Biochemist: Which surface of the target does this minibinder cover?

Structural biologist: A mostly helical face of a hemerythrin from Nitrospirota, which the binder meets with two helices. Structures and binding outcomes alike come from computation here, not measurement.

Biochemist: The target sequence is: MKWTEDLSVGIEIIDTQHKELFTRINDLVDAIRSHTCKYKISDVVKFLDDYIVFHFGEEEKYMLERGYPEYEQHRKQHEKFMGNFAYLKEELMKLEGGKKPGSYDLSVETNQVVVDWILEHIAKLDKRFGKFIAESKGMDRG

The binder starts as: QQREREREAEERRKIEEEIKELEEKIDIIMVIIIELQLEIAEMRQNGNTDSPEYKKIKKEYKIFRKKFKKLLKKLRKLERELEELEQ

The two are predicted to dock like this:
């Protein structure tokens, strides 16, 4: 996955966090592809999950500080993803250390969920917040 | 008996080699599936979902997912056979 300027939400700290998120997602993808990964897939998933929790918290804090009208709908999307991802993370940890048939299936499913959701979330929901911020700045006379 | 132990050891080695070869195939197919997932996600982001190319990639993805499932089923069967030899 590659971050491009088309994905910018116009908020420097959020864009920086999205770039780090893509790095950690690419690390997950590489861990799934590789036979010789230095880290277990479960460790990479945990590292990604920790950052997702941090990033969603930062977005939600900023939304509340700026009075974003769609905060609750946005927060609910974060919660839905966290529930789905927590399930996948837990199942991957149960299969730790094996190329068992279940771990192959779960790796493919985890990649699908992460890749599809993150791109759609950034491209639609986070950009909508960025538009709100930009319109708020246009009303500021200094 | 030594002959029986040697026969069981040879059968185990044969199954283990077949598992290794199967895992190599599964790894290759999984990489292809991962790449197709990324391509599909990028095309959806760009709104490119009505193109012949998108439809072709979706079809390829479905084919590789089916092959992946067949190979995993075969792997499960071989692993059970290996476990039975250890009992």
């Amino acid at each position: 996955m590659k971050w491009t300027e088309d994905l910018s939400v116009g908020i420097e700290i959020i864009d920086t966090q999205h770039k780090e998120l893509f790095t950690r997602i690419n690390d997950l993808v590489d861990a799934i592809r590789s036979h010789t990964c230095k880290y277990k897939i479960s460790d990479v998933v945990k590292f990604l999950d920790d950052y997702i929790v941090f990033h969603f918290g930062e977005e939600e804090k900023y939304m509340l500080e700026r009075g974003y009208p769609e905060y609750e709908q946005h927060r609910k999307q974060h919660e839905k993803f966290m529930g789905n991802f927590a399930y996948l993370k837990e199942e991957l940890m149960k299969l730790e250390g094996g190329k068992k048939p279940g771990s192959y299936d779960l790796s493919v499913e985890t990649n699908q969920v992460v890749v599809d959701w993150i791109l759609e979330h950034i491209a639609k929901l986070d950009k909508r917040f960025g538009k709100f911020i930009a319109e708020s700045k246009g009303m500021d006379r200094g | 008996q030594q002959r029986e132990r040697e026969r069981e050891a040879e059968e185990r080695r044969k199954i283990e080699e077949e598992i290794k070869e199967l895992e190599e195939k599964i790894d290759i197919i999984m990489v292809i599936i991962i790449e197709l997932q990324l391509e599909i996600a990028e095309m959806r982001q760009n709104g490119n979902t009505d193109s012949p190319e998108y439809k072709k990639i979706k079809k390829e993805y479905k084919i590789f997912r089916k092959k992946f499932k067949k190979l995993l089923k075969k792997l499960r069967k071989l692993e059970r056979e290996l476990e039975e030899l250890e009992q």

Take E35R/L38F/L72E. In the binder's first helix, Glu35 pairs with target Arg33, and Leu38 touches target Met1 and Val115. In its second, Leu72 rests on target Pro101, Tyr104 and Asp105. Should I worry about binding?

Structural biologist: Yes, it is predicted to worsen greatly, with no reliable pose. Arginine facing target Arg33 and glutamate beside target Asp105 could both be repelled.

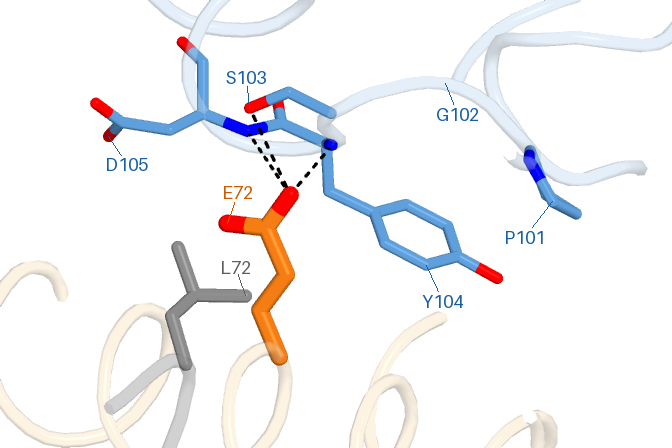
L72E near target Pro101, Tyr104 and Asp105, with the old side chain gray, the new one orange and target residues blue. The close-ups each come from a single predicted structure, whose polar contacts are dashed; the discussion ignores those that don't recur across predictions.

Biochemist: Does E35G/Q37T/L75V make a stronger partner? Besides Glu35, it changes binder Gln37, which hydrogen-bonds to target Asn111, Gln112 and the Val108 backbone, and Leu75, which touches target Pro101.

Structural biologist: No, a far weaker one is predicted, without a settled placement. All three side chains shorten and may fall out of reach.

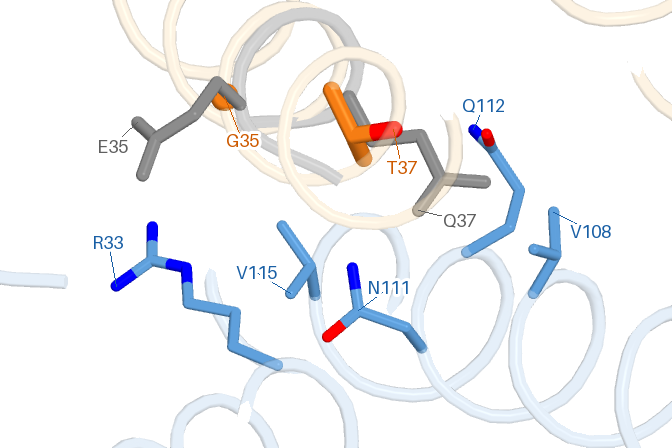
Q37T/E35G overlaid on the earlier pose, near target Arg33, Asn111 and Gln112.

Biochemist: Which way does predicted affinity move with E23A/F68T? Binder Glu23 grazes target Lys99 and Tyr104, while Phe68 lies against target Tyr104 and Val108.

Structural biologist: Sharply downward in the prediction, and the docking is uncertain. Threonine probably cannot replace the ring's broad nonpolar surface.

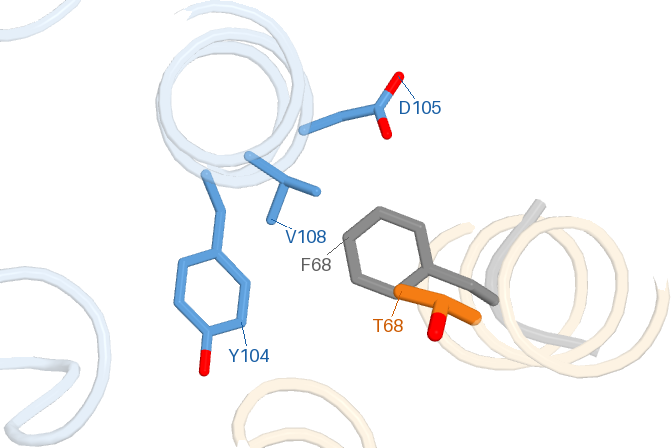
F68T near target Tyr104, Asp105 and Val108.

Biochemist: Is R65K/L72V expected to engage the target more strongly? Binder Arg65 leans on target Val108, and Leu72 on the patch around target Tyr104.

Structural biologist: No, less strongly, as modelled. Lys65 makes no lasting contact and Val72 only skims the patch. Binder Leu75 picks up Tyr104, apparently without compensating.

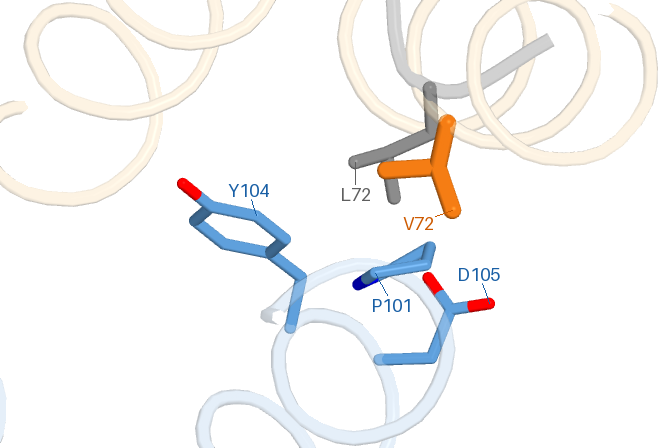
L72V near target Pro101, Tyr104 and Asp105.

Biochemist: Might E23L/Q37Y/Q45L wreck binding? Binder Glu23 only grazes the target, Gln37 has its hydrogen bonds, and Gln45 brushes target Leu7 and Leu119.

Structural biologist: No, it is predicted to enhance it, making this the best design so far. Leu23 settles against target Lys99 and Tyr104, and Leu45 against Leu119. Tyr37 spans target Gln112, Val115 and Asp116, hydrogen-bonding to the last. Extra buried nonpolar surface probably helps, though no single substitution can be credited.

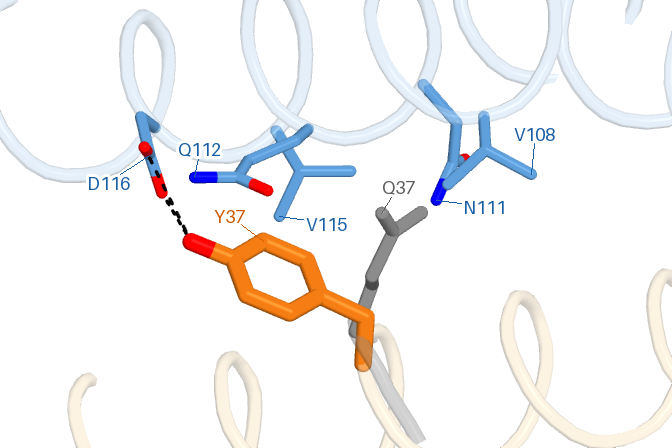
Q37Y near target Gln112, Val115 and Asp116.

Biochemist: Is I26G/Y37E/K69M a stronger partner than that? Binder Ile26 touches target Tyr104, Tyr37 has those new contacts, and Lys69 has no steady ones.

Structural biologist: No, a much weaker one is expected, with no dependable pose. Glycine strips away packing, and glutamate may repel target Asp116.

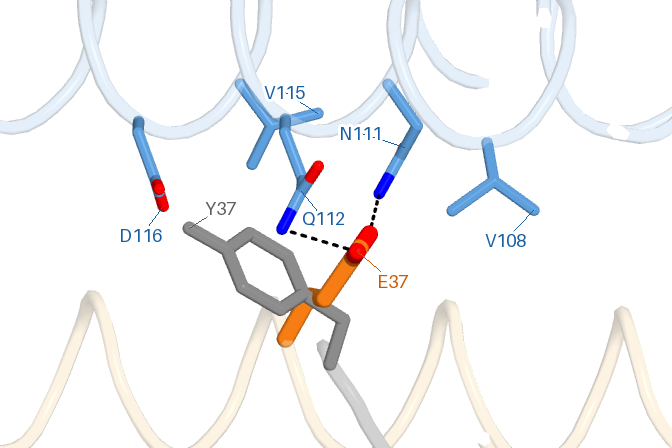
Y37E near target Gln112, Val115 and Asp116.

Biochemist: Where does E35K/L38K send the computed affinity? Binder Glu35 now just brushes target Arg33, and Leu38 touches target Met1.

Structural biologist: Steeply down, by prediction, and the complex is poorly defined. Two more positive charges near target Arg33 are plausibly unwelcome.

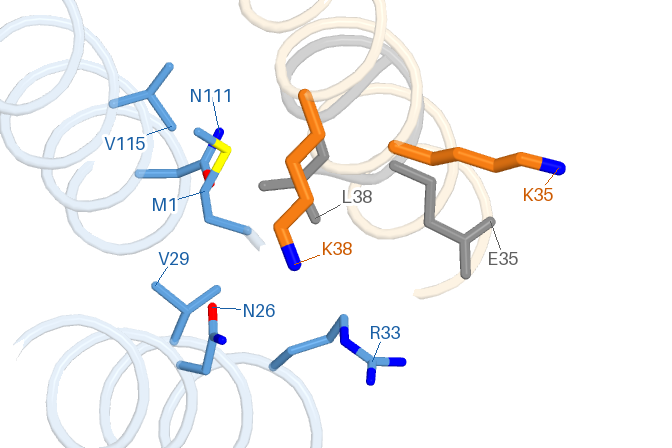
L38K/E35K near target Met1, Val29 and Arg33.

Biochemist: Is V31K/L45I/K69R expected to grip more tightly? Binder Val31 contacts target Arg33, Leu45 contacts target Leu119, and Lys69 has no regular partner.

Structural biologist: No, the modelled grip is far looser. Ile45 keeps Leu119 and adds target Ala123, while Arg69 stays unengaged. Lys31 hardly reaches Arg33, perhaps through repulsion, and binder Ile34 loses target Ile32.

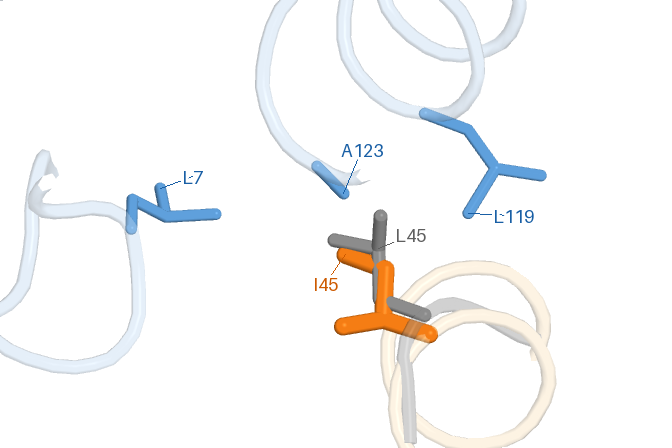
L45I near target Leu7, Leu119 and Ala123, with the old binder overlaid on the new pose.

Biochemist: Should I worry about I26L/A41G? Binder Ile26 sits against target Tyr104, and Ala41 against target Leu119.

Structural biologist: No, predicted binding improves, and this becomes the best design so far. Leu26 keeps Tyr104, while Gly41 only skims the target. Binder Ile34 gains a backbone hydrogen bond to target Asn111, Leu38 reaches target Val29, and Leu45 reaches target Met1, although some other contacts lapse. Losing the methyl may let the helix reseat, but neither substitution is isolated.

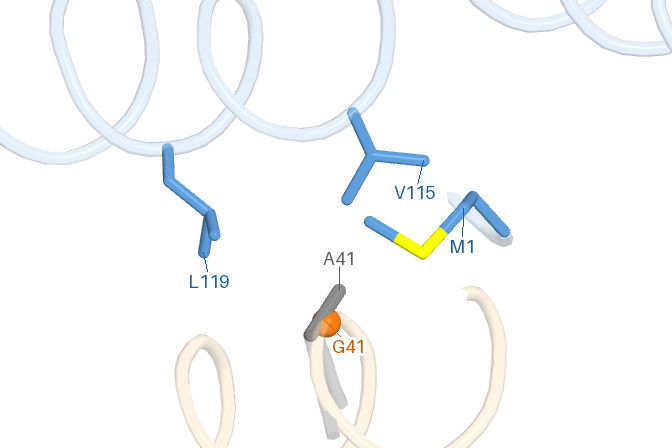
A41G near target Met1, Val115 and Leu119.

Biochemist: Does I19M/I34L give a stronger partner still? Binder Ile19 has no stable contact, while Ile34 nestles among target Ile32, Arg33 and Asn111.

Structural biologist: No, a weaker one is predicted. Met19 stays unengaged, and Leu34 loses Arg33 and the backbone hydrogen bond. Isoleucine's branching may fit better here.

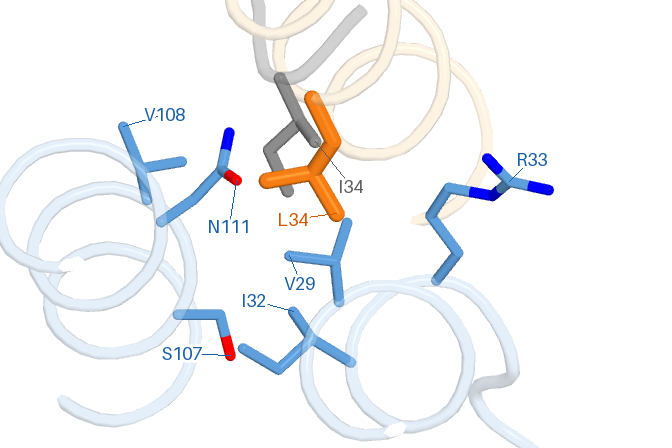
I34L near target Ile32, Arg33 and Asn111.

Biochemist: Which direction for L26V/D27I/L38A? Binder Leu26 touches target Tyr104, and Leu38 target Val29. Asp27 hydrogen-bonds to target His35 and Tyr104 and pairs with Lys99.

Structural biologist: Far downward in computed affinity, with no trustworthy pose. Isoleucine cannot make aspartate's polar links, and the smaller side chains probably leave gaps.

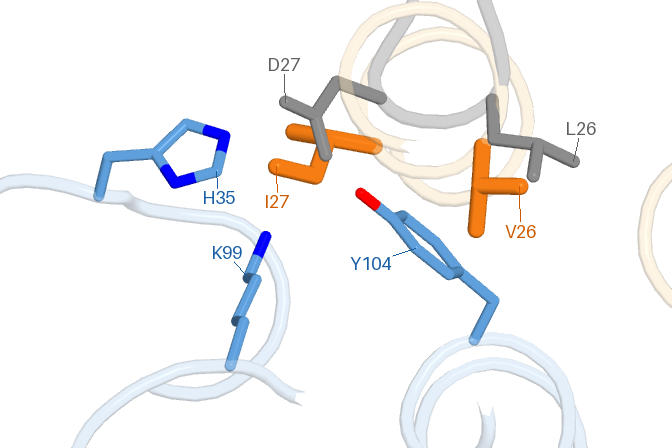
D27I/L26V overlaid on the earlier pose, near target His35, Lys99 and Tyr104.

Biochemist: Is M30L/I34L predicted to bind more strongly? Binder Met30 stretches across target Arg33, Tyr104 and Ser107, and Ile34 sits by target Ile32, Arg33 and Asn111.

Structural biologist: No, less strongly in the prediction. Leu30 loses Arg33, and Leu34 loses Ile32 and again the hydrogen bond. That recurrence casts suspicion on I34L, though it never appears alone.

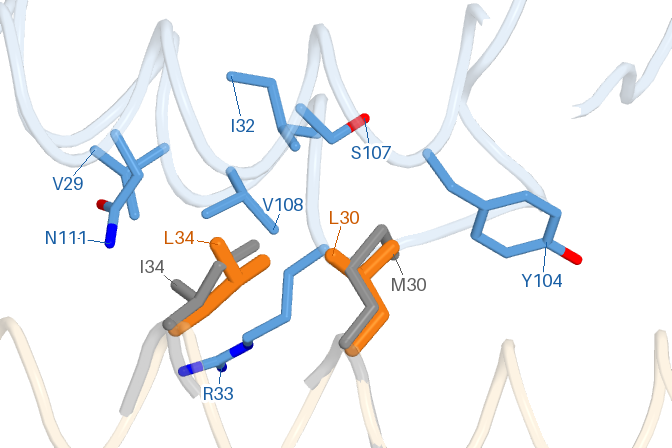
I34L/M30L near target Ile32, Arg33, Tyr104 and Asn111.

Biochemist: Could M30V/G41L/E42V ruin binding? Besides Met30, it changes binder Gly41, skimming target Met1, Val115 and Leu119, and Glu42, grazing target Met1 and Lys2.

Structural biologist: Yes, predicted binding falls heavily, and the placement is doubtful. Valine lacks methionine's reach, and leucine may crowd position 41.

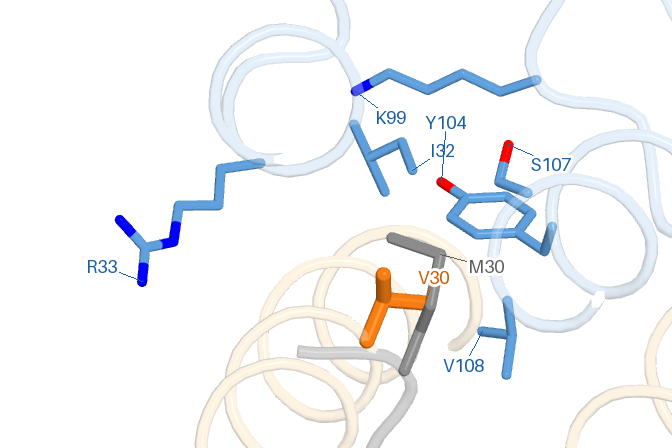
M30V near target Arg33, Tyr104 and Ser107.

Biochemist: Is I34R/Y37L/Y61L a stronger partner? Binder Ile34 and Tyr37 hold the stretch from target Asn111 to Asp116, and Tyr61 brushes target Gln112.

Structural biologist: No, a far weaker one is computed, with no convincing arrangement. Arg34 would crowd target Arg33 with like charge, and Leu37 cannot hydrogen-bond to Asp116.

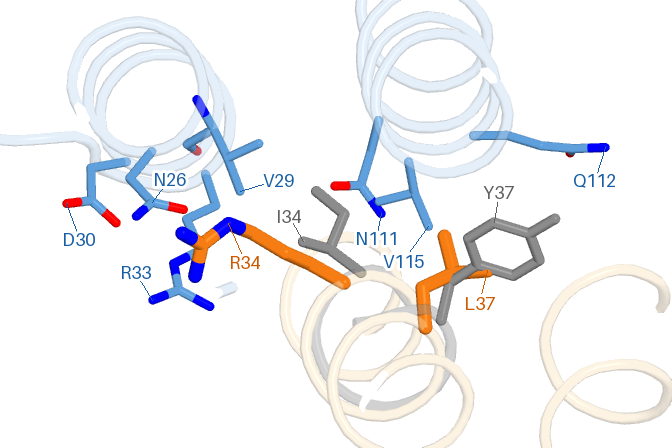
I34R/Y37L overlaid on the earlier pose, near target Arg33, Asn111 and Val115.

Biochemist: How does modelled affinity shift with L26R/E35K? Binder Leu26 rests on target Tyr104, and Glu35 forms a salt bridge with target Arg33.

Structural biologist: A long way down, as predicted, leaving the pose unresolved. Both put positive charge near basic target residues, Lys99 and Arg33, which likely repel it.

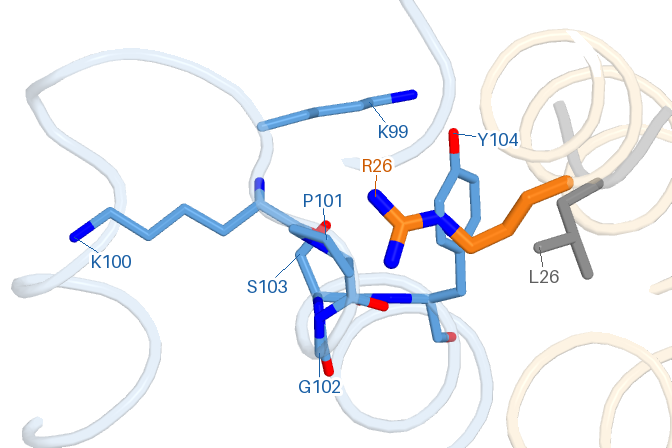
L26R overlaid on the earlier pose, near target Lys99, Lys100 and Tyr104.

Biochemist: Is G41D/E79D expected to hold the target more firmly? Binder Gly41 lies near target Val115 and Leu119, and Glu79 touches target Pro101.

Structural biologist: No, much less firmly in the model, which finds no secure pose. Burying aspartate against those nonpolar residues is probably costly.

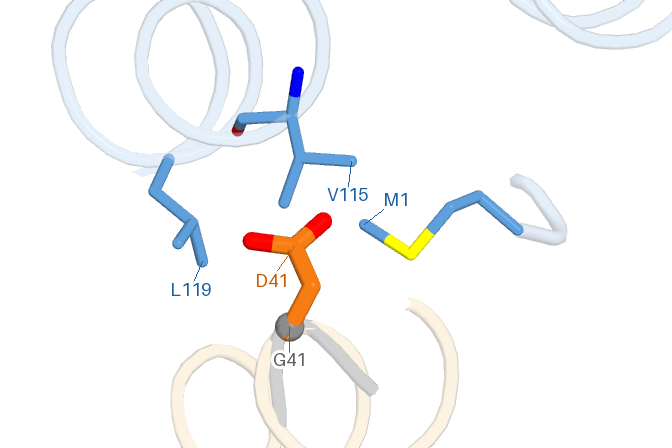
G41D overlaid on the earlier pose, near target Met1, Val115 and Leu119.

Biochemist: Is Y37N/E42D a danger to binding? Binder Tyr37 covers target Gln112, Val115 and Asp116, and Glu42 grazes target Met1 and Lys2.

Structural biologist: Yes, a large loss is predicted. Asp42 gains packing against Met1, but Asn37 only brushes the surface and misses Asp116, and binder Ile34 loses its hydrogen bond. Asparagine seems too short.

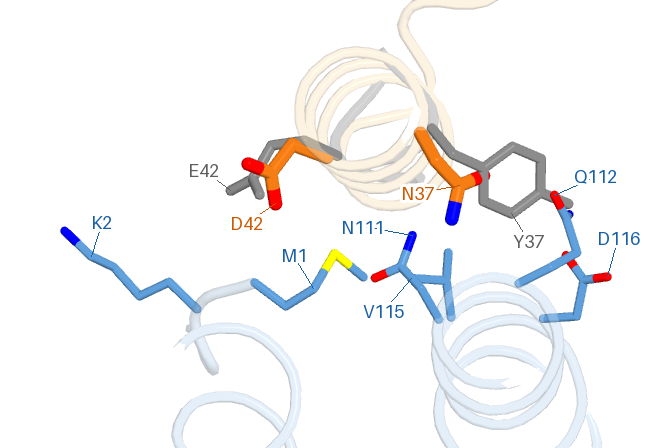
Y37N/E42D near target Met1, Gln112, Val115 and Asp116.

Biochemist: Does R44K/F68H make a stronger partner? Binder Arg44 pairs with target Asp116 and touches Leu119, while Phe68 covers target Tyr104 and Val108.

Structural biologist: No, a weaker one is expected. Lys44 keeps Leu119 but loses the salt bridge, and His68 trades Val108 for target Asp105, whose salt bridge with binder Arg76 disappears. Those lost ion pairs may contribute.

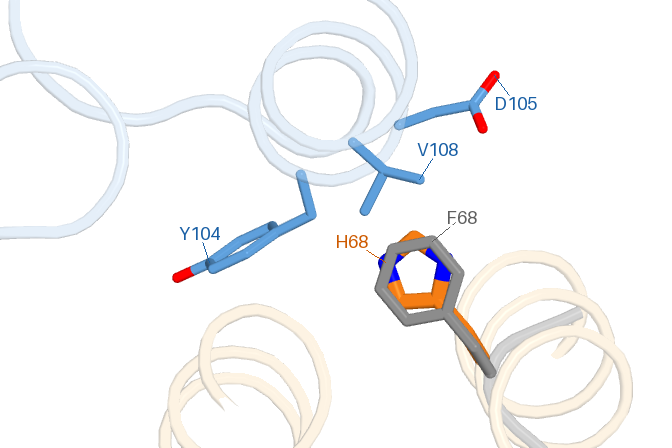
F68H near target Tyr104, Asp105 and Val108.

Biochemist: Which design is best overall?

Structural biologist: The one carrying E23L/I26L/Q37Y/A41G/Q45L, predicted to bind far better than the start, with a confidently modelled interface.

Its sequence is: QQREREREAEERRKIEEEIKELLEKLDIIMVIIIELYLEIGEMRLNGNTDSPEYKKIKKEYKIFRKKFKKLLKKLRKLERELEELEQ

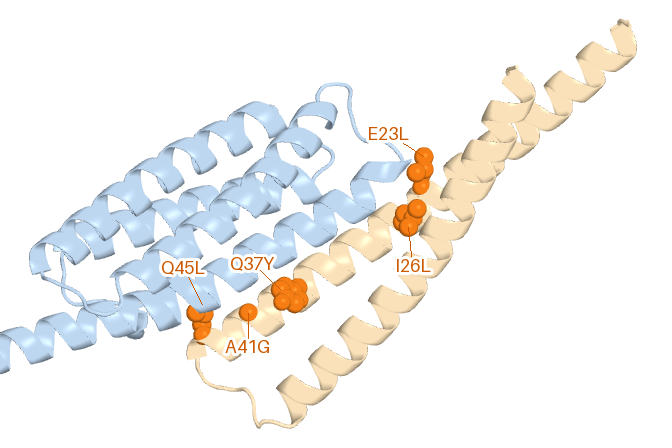
The final complex, with the target pale blue, the binder pale orange and side chains that differ from the start as orange spheres.

Biochemist: So what does this target want from a binder?

Structural biologist: The predictions favor nonpolar cover around target Tyr104 and Val108, from binder Leu23, Leu26, Met30, Ile33, Phe68 and Leu72. Further along the binder, they favor isoleucine at 34, a long hydrogen-bonding aromatic at 37, leucines at 38 and 45, and minimal bulk at 41. Complementary charges complete the interface: binder Asp27 with target Lys99, Glu35 with Arg33, Arg44 with Asp116, and Arg76 with Asp105.

They disfavor positive charge near target Arg33 or Lys99, acids beside target Asp105, Asp116 or Leu119, and shrinking the main packing side chains. Since every mutant combines substitutions, each preference remains an inference.